Fitting an antibody to the BTB domain of mouse BTBD9

How do you cover a greasy patch of protein without stranding the charges around its rim? That is the chemical problem this site poses. Our target is the BTB domain of mouse BTB/POZ domain-containing protein 9. Its helices present aromatic and aliphatic side chains to cover, while acids and polar groups nearby need either a partner or water.

Here is the target: GDVTFVVEKKHFPAHRVILAARCQYFRALLYGGMRESQPEAEIPLQDTTAEAFTMLLRYIYTGRATLTD

And here is the starting binder, an antibody Fv: VH: EVKLEESGGGLVQAGGSMKLSCVASGFTFSDYVMNWVRQSPEKGLEWVAEIRNKANNYATHYAESVKGRFSISRDDSRSTVYLQMNNLRAEDTGIYYCTRTMGFLPRTFLYWGQGTSVTVSS VL: DIVLTQSPASLAVSPGQRATISCRPSESLIGDNIDYLNWFQQKPGQPPKLLIYAEFLRASGVPARFTGSGSGTDFSLNIHPMEEDDIAMYFCQQGSKGPVTFGGGTKLEIK

Predicted starting complex, target first:
């Protein structure tokens, strides 16, 4: 991946193009000229759990809302 | 512990003005979008105003029902968000909550204060 | 503005049983983004508490008996098994299109 999110000290590599294509908020974050749009950004996320973020990424990448707790 | 504490509510005459404050603690205030949401028995929960963080140039947005009469502002050095309410109407009566959104989902209200009551008499 | 119609307005459920609350937006929330359909619980004298965000993700500390589902124009909050602590008002909220709007609420009681 070309971007990494950090949630609960876990690293989640991802692809800017896929996130931006499927989520307007990630498009703004990653391409909006802020620090998160910089190459090699590591982006800490507060307010979510590693489990919830895993499910969110799966939904973005597959288009499916799979709740596999 | 994230904490939001509203103040400044009370009784006010229609046509009057009032300024609400919300003091925040337990997080880096300048990184977050802040909102006011109000609640009344007649209208339920109603979003009022948003002020975005420094990274988004402190952009502000308002519900149509309050546009031109209300002004949201923030002082990051004091970790405080404000709501200036002018030309108040009876329909502005309600409990006003200060809310902090999730950092990556700016329209998801994660933390709420206890609210401050505003009563506009005619 | 998107109107969120919740049903039923009031619901009584026995402990251990399933409660289902519906939220229907006046137009589809489907777009080029994830739907931002959220659910809140509100107990008397307290502010709303976020339960579910992005239609199906549980907020931190929310028990697994709360599940969100649906898409587009039909969303549900499911509580199974129902517990006495779940007596509250429940609100849906959208942030996907236009200004943020909330549903009118559903009162959940023990039967």
């Amino acid at each position: 991946g070309d971007v990494t999110f950090v949630v609960e000290k876990k690293h989640f590599p991802a692809h800017r193009v896929i996130l931006a294509a499927r989520c307007q908020y990630f498009r703004a974050l990653l391409y909006g000229g802020m620090r998160e749009s910089q190459p090699e950004a590591e982006i800490p996320l507060q307010d979510t759990t590693a489990e919830a973020f895993t499910m969110l990424l799966r939904y973005i990448y597959t288009g499916r809302a799979t709740l596999t707790d | 512990e994230v904490k939001l504490e509203e103040s400044g509510g009370g009784l006010v005459q229609a046509g009057g003005s009032m300024k609400l404050s919300c003091v925040a603690s337990g997080f880096t205030f300048s990184d977050y979008v802040m909102n006011w949401v109000r609640q009344s028995p007649e209208k339920g929960l109603e979003w009022v105003a948003e002020i975005r963080n420094k990274a988004n140039n402190y952009a502000t947005h308002y519900a149509e029902s309050v546009k031109g009469r209300f002004s949201i502002s923030r002082d990051d050095s004091r970790s405080t968000v404000y709501l200036q309410m002018n030309n108040l109407r009876a329909e502005d009566t309600g409990i006003y909550y200060c809310t902090r959104t999730m950092g990556f989902l700016p329209r998801t209200f994660l933390y709420w204060g206890q609210g401050t009551s505003v009563t506009v008499s005619s | 503005d998107i109107v969120l119609t919740q049903s039923p307005a009031s619901l009584a459920v026995s402990p251990g049983q399933r409660a289902t609350i519906s939220c229907r937006p006046s137009e589809s929330l489907i777009g080029d983004n994830i739907d931002y359909l959220n659910w809140f619980q509100q107990k008397p004298g307290q502010p709303p508490k976020l339960l579910i965000y992005a239609e199906f993700l549980r907020a931190s500390g929310v028990p697994a008996r709360f599940t969100g589902s649906g898409s587009g124009t039909d969303f549900s909050l499911n509580i199974h098994p129902m517990e006495e602590d779940d007596i509250a008002m429940y609100f849906c909220q959208q942030g996907s299109k236009g200004p943020v709007t909330f549903g009118g609420g559903t009162k959940l009681e023990i039967k």

Nothing here is measured; every structure and every effect on binding is a computed prediction. HC and LC mark the antibody's heavy and light chains, each numbered sequentially, and residues with neither label belong to the target.

At the outset, HC CDR-H3 addresses the loop carrying Asp47 and Thr48 and reaches across to Tyr25 and Leu56. LC CDR-L1 and CDR-L2 cover the helical face around Met55, Leu56 and Tyr59. We compare each mutant with the working design, the best we have at that moment.

Mutant 1. We begin with LC p.Tyr36Met, at a CDR-L1 tyrosine that has no lasting contact with the target. Compared with the working design, it is predicted to roughly preserve affinity. The methionine finds no partner either, although a backbone hydrogen bond appears between HC Gly103 and Tyr25. The ring seems dispensable, but we gain nothing clear and keep the starting design.

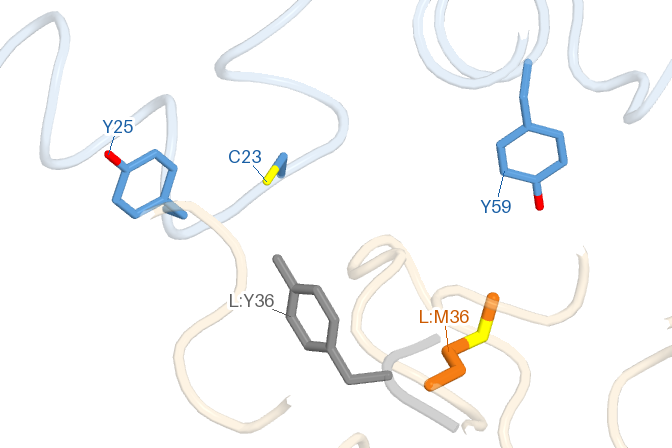
LC p.Tyr36Met near Cys23, Tyr25 and Tyr59, with the old side chain in gray, the new one in orange and target residues in blue. These views use one predicted model apiece and draw its polar contacts as dashes; some don't hold up in repeat predictions, and the text doesn't count them.

Mutant 2. Next comes LC p.Tyr36Ile/p.Tyr53Ala/p.Phe56Met. LC Tyr36 has no steady partner, framework LC Tyr53 hydrogen-bonds to Thr48, and LC Phe56 in CDR-L2 lies against Met55, Tyr59, Ala65 and Leu67. Predicted binding is worse than that of the working design, and no reliable bound arrangement emerges. Alanine cannot make that hydrogen bond, and methionine lacks the ring's flat face. Either could matter, but we cannot separate the three mutations, and we keep none.

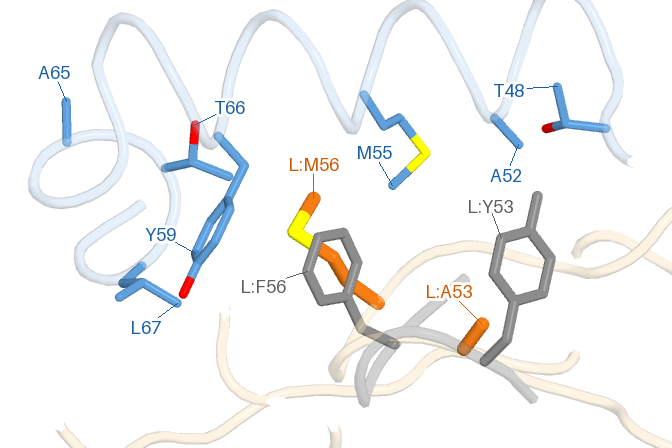
LC p.Tyr53Ala/p.Phe56Met, with target residues including Thr48, Met55, Tyr59 and Ala65.

Mutant 3. Now take HC p.Arg100Lys/LC p.Ile34Pro/LC p.Phe56Leu. HC Arg100 in CDR-H3 forms a salt bridge with Asp47. LC Ile34 in CDR-L1 nestles against Cys23, Leu56, Tyr59 and Ile60, and LC Phe56 covers the patch we just saw. Were the binder to take these on, we would expect a loss of binding. The complex cannot be placed with confidence, so I can only offer possibilities: lysine lacks arginine's forked hydrogen bonding, proline constrains the loop, and leucine covers less than phenylalanine. We leave all three behind.

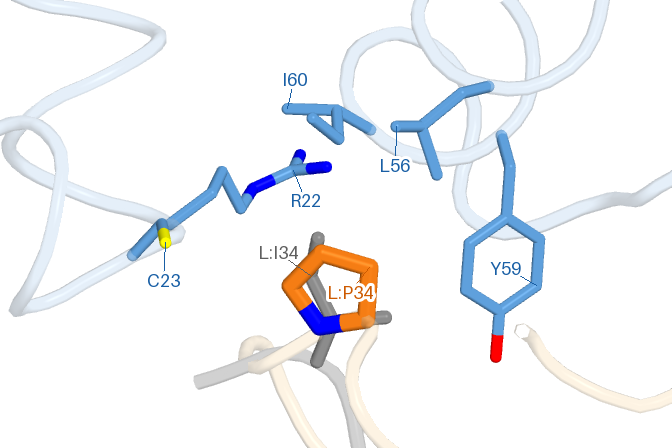
LC p.Ile34Pro, with Arg22, Cys23, Leu56, Tyr59 and Ile60.

Mutant 4. HC p.Leu110Asp changes a CDR-H3 leucine that rests against Asp47. This binder is predicted to hold the target less tightly than the working design, and its position on the target becomes uncertain. The likely trouble is a carboxylate placed beside another carboxylate, where repulsion replaces a neutral contact. The leucine stays.

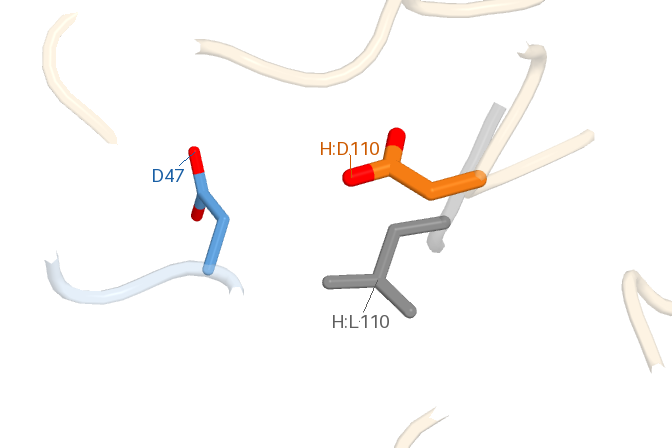
HC p.Leu110Asp beside Asp47.

Mutant 5. LC p.Asp35Asn turns an acid into an amide at a CDR-L1 position with no steady target contact. The predicted direction for binding is upward. The asparagine has no steady contact either, but over on the other chain HC Phe104 adds packing against Asp47. The contacts do not really explain the gain; perhaps removing a charge helps the loop settle, or eases the approach to an acidic site. This becomes our working design.

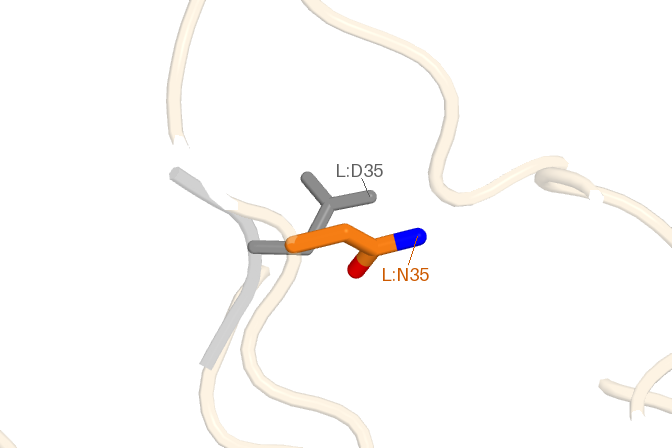
LC p.Asp35Asn, with no target residue close enough to be drawn.

Mutant 6. Two residues away, LC p.Asn33Gly removes a side chain that only brushes Ala21, Arg22, Cys23 and Tyr59. Against the working design, the prediction comes out about equivalent. Glycine still grazes Arg22 and Tyr59, while LC Ile34 loses its packing on Tyr59. Those glancing asparagine contacts appear to be worth little, and the working design stands.

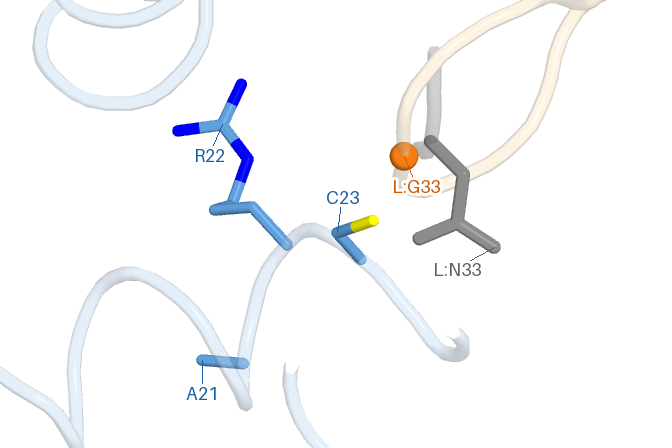
LC p.Asn33Gly near Ala21, Arg22 and Cys23.

Mutant 7. Consider HC p.Tyr32Arg/HC p.Tyr111Glu/LC p.Leu57Phe. The two HC tyrosines, in CDR-H1 and CDR-H3, just skim Asp47, while LC Leu57 in CDR-L2 fits against Ala52, Met55 and Leu56. Together the mutations are predicted to reduce affinity sharply, leaving no trustworthy model of the complex. The glutamate may repel Asp47, and the phenylalanine may crowd the helix, but neither idea is tested alone here. We discard the set.

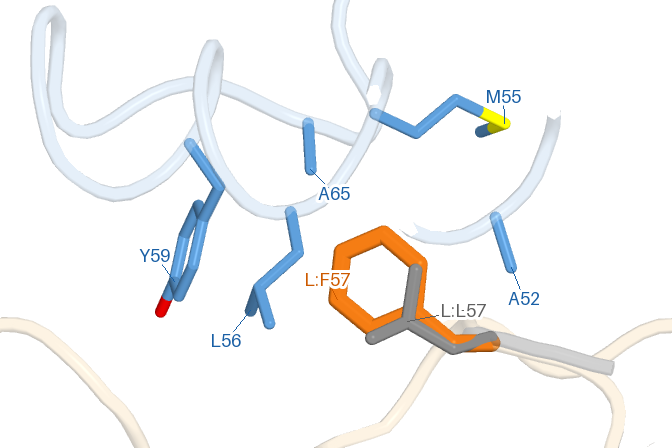
LC p.Leu57Phe, with Ala52, Met55, Leu56, Tyr59 and Ala65.

Mutant 8. Here we have LC p.Asn33Gly/p.Glu55Met/p.Ser96Thr. LC Asn33 makes the light contacts we have seen, and neither LC Glu55 in CDR-L2 nor LC Ser96 in CDR-L3 has a steady partner. Modelled binding is better than that of the working design. LC Met55 now lies against Tyr59, and LC Asn35 gains a hydrogen bond to that same tyrosine, involving the backbone. The glycine still grazes Arg22 and Tyr59, and the threonine makes no steady contact. Trading an acid for a nonpolar side chain beside an aromatic ring is a plausible reason, especially as the glycine alone was neutral, but the credit belongs to the set. We carry all three forward.

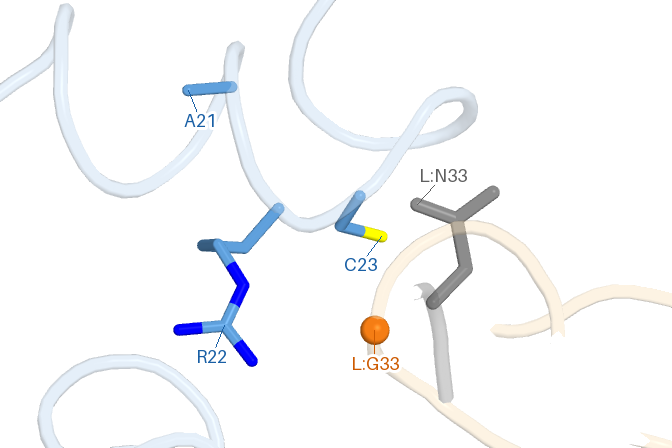
LC p.Asn33Gly, one of this mutant's three mutations, near Ala21, Arg22 and Cys23.

Mutant 9. We turn to HC p.Thr101His/HC p.Phe104Trp/LC p.Phe56Leu. In CDR-H3, HC Thr101 skims Asp47, and HC Phe104 sits against Leu45, Asp47, Thr48 and Leu56. LC Phe56 now covers Met55, Tyr59 and Ala65. With these changes we would expect a large loss of binding. The histidine still only skims Asp47. The tryptophan retains Leu45 and Leu56 and reaches Tyr25, Phe26 and Phe53, but gives up Asp47 and Thr48, while the leucine keeps only Tyr59. Elsewhere, HC Gly103 loses a hydrogen bond to Tyr25, and LC Ile34 and LC Asn35 both let go of Tyr59. Notice that one residue can gain neighbors while the interface around it frays. Extra bulk in one place and too little in another may both contribute, and we keep none of it.

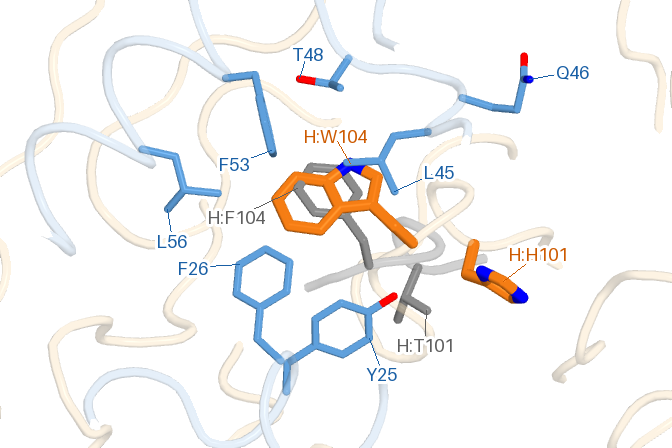
HC p.Thr101His/p.Phe104Trp, with target residues including Tyr25, Phe26, Leu45, Phe53 and Leu56.

Mutant 10. LC p.Arg58Tyr alters a CDR-L2 arginine that began paired with Asp69 and now forms a salt bridge with Glu51. This binder is expected to bind less tightly than the working design. The tyrosine only grazes Ala52, and the neighboring LC Leu57 loses its packing there. A neutral ring presumably cannot replace a positive charge at this acidic edge, so we retain the arginine.

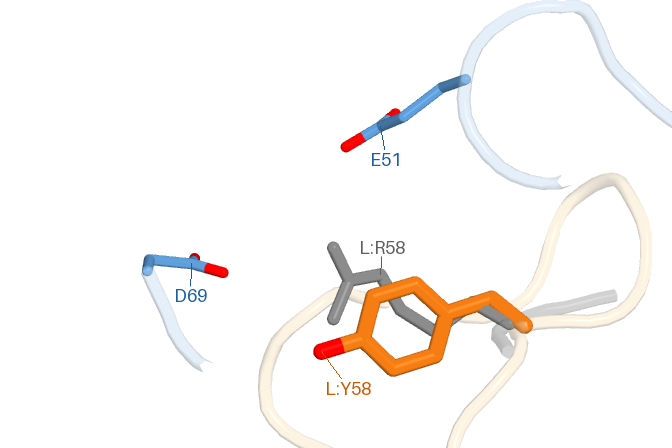
LC p.Arg58Tyr, with Glu51 and Asp69.

Mutant 11. The next combination is HC p.Arg100Lys/LC p.Asp32Asn/LC p.Leu57Phe. HC Arg100 pairs with Asp47, LC Asp32 in CDR-L1 lightly touches Arg22, and LC Leu57 meets Ala52, Met55 and Leu56. Predicted binding moves steeply downward, with no dependable bound structure to inspect. The lysine and the phenylalanine have each appeared in an earlier unfavorable set, which makes them suspects without settling the matter. The working design is unchanged.

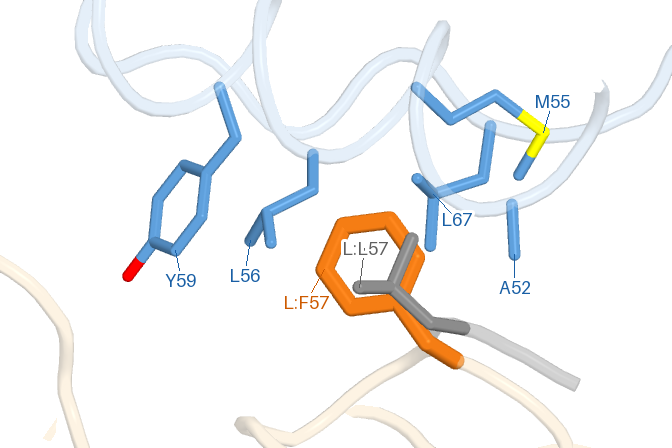
LC p.Leu57Phe, with Ala52, Met55, Leu56, Tyr59 and Leu67.

Mutant 12. Now for HC p.Met102Phe/HC p.Leu105Ile/LC p.Phe56Tyr. In CDR-H3, HC Met102 leans on Asp47 and HC Leu105 brushes Tyr25, while LC Phe56 covers Met55, Tyr59 and Ala65. Set against the working design, the prediction is far worse, and the model offers no convincing docking. These swaps look mild on paper, yet they add a ring, a branch near the backbone and a hydroxyl that might be buried. We cannot tell which matters, and we drop all three.

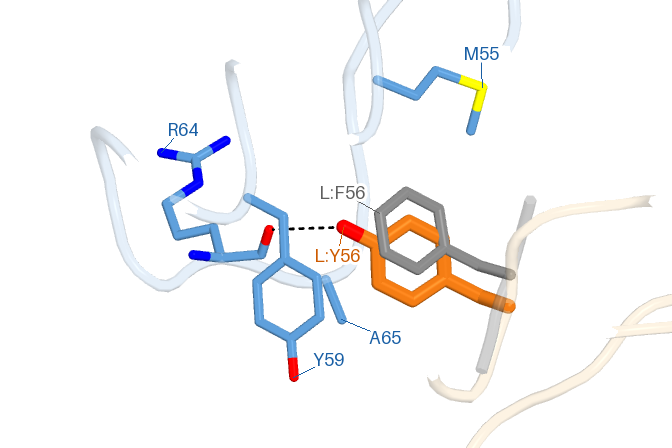
LC p.Phe56Tyr, with Met55, Tyr59, Arg64 and Ala65.

Mutant 13. HC p.Pro106Gly replaces a CDR-H3 proline that sits against Tyr25. It is predicted to enhance affinity greatly. The glycine itself has no steady contact, but HC Leu105 now packs against Tyr25, and LC Asp32 against Gln24. In exchange, HC Met102 loses its packing on Asp47, HC Gly103 its hydrogen bond to Tyr25, and LC Ile34 its packing on Leu56. My reading is that releasing the proline's constraint lets the loop seat its hydrophobic residues better. This is our new working design.

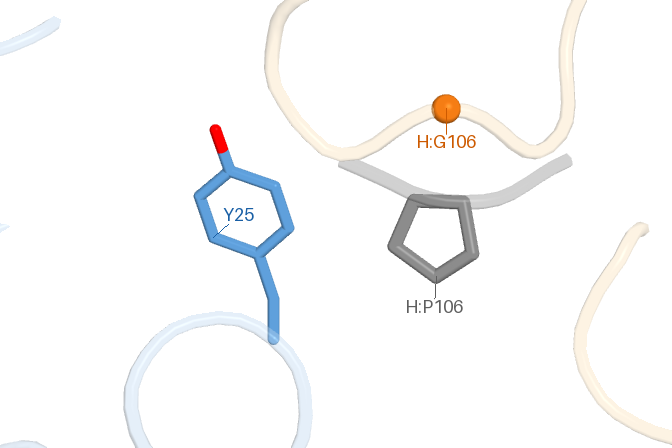
HC p.Pro106Gly beside Tyr25.

Mutant 14. LC p.Met55Pro revisits the CDR-L2 methionine, which at this stage only grazes Ala65. Computed binding is on par with that of the working design. Proline makes no steady contact, so the methionine's packing seems unnecessary here. If this position helped earlier, losing the glutamate may have been what counted. We keep the methionine.

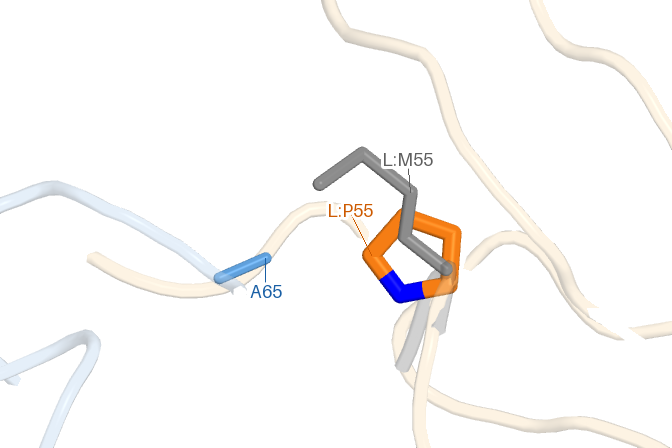
LC p.Met55Pro near Ala65.

Mutant 15. LC p.Leu57Val shortens the CDR-L2 side chain that spans Ala52, Met55 and Leu56. Were we to adopt it, the predicted result would be a large loss of binding. Valine reaches only Ala52, and HC Phe104 loses its packing on Asp47. New contacts do appear: HC Met102 with Asp47, LC Ile34 with Ile60, and a salt bridge from LC Asp32 to Arg27. They do not compensate, which suggests that leucine's reach and shape matter on this helix. We retain it.

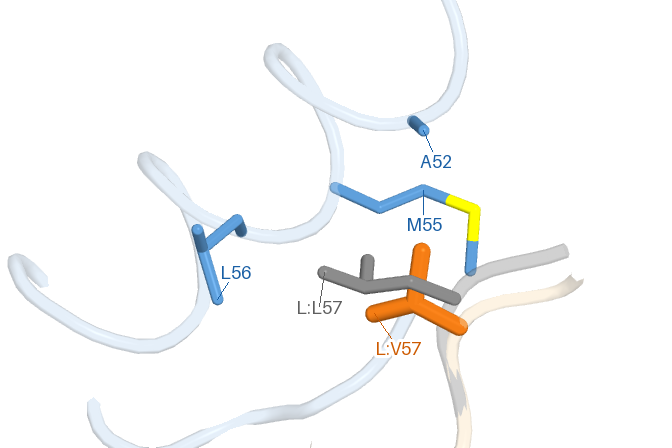
LC p.Leu57Val, with Ala52, Met55 and Leu56.

So our best design is mutant 13, which carries HC p.Pro106Gly and LC p.Asn33Gly/p.Asp35Asn/p.Glu55Met/p.Ser96Thr. It is predicted to bind far better than the start, with a confidently modelled interface.

Here is its sequence: VH: EVKLEESGGGLVQAGGSMKLSCVASGFTFSDYVMNWVRQSPEKGLEWVAEIRNKANNYATHYAESVKGRFSISRDDSRSTVYLQMNNLRAEDTGIYYCTRTMGFLGRTFLYWGQGTSVTVSS VL: DIVLTQSPASLAVSPGQRATISCRPSESLIGDGINYLNWFQQKPGQPPKLLIYAMFLRASGVPARFTGSGSGTDFSLNIHPMEEDDIAMYFCQQGTKGPVTFGGGTKLEIK

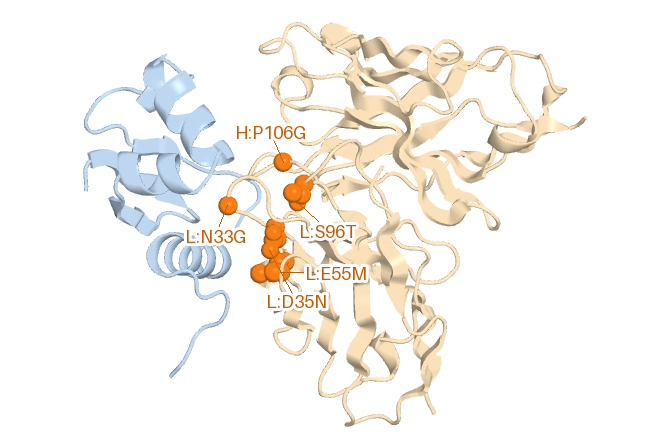
The whole final complex, with the target in pale blue, the binder in pale orange and the side chains that differ from the start as orange spheres.

What, then, does this target want? The predictions favor a well-fitted hydrophobic center. HC Phe104 sits among Tyr25, Phe26, Leu45, Asp47, Thr48, Phe53 and Leu56, supported by HC Leu105, with a flexible glycine at HC 106. On the light chain, LC Leu57 spans Ala52, Met55 and Leu56, LC Phe56 covers Met55, Tyr59 and Ala65, and LC Ile34 meets Cys23. The case for LC Leu57 is direct, while the phenylalanines and isoleucine are only ever changed alongside other residues.

Around that center, the predictions favor positive partners for the acids: HC Arg100 for Asp47 and LC Arg58 for Glu51. Hydrogen bonds complete the rim, from the HC Gly103 backbone to Asp47, from LC Tyr53 to Thr48, and between the backbones of LC Asp32 and Gln24. Neutral side chains are favored at HC 110, at LC 35 and, less certainly, at LC 55. They argue against putting an acid beside Asp47, giving up the charge at LC 58 or shortening LC Leu57, and they counsel caution with even modest changes of shape in the hydrophobic center.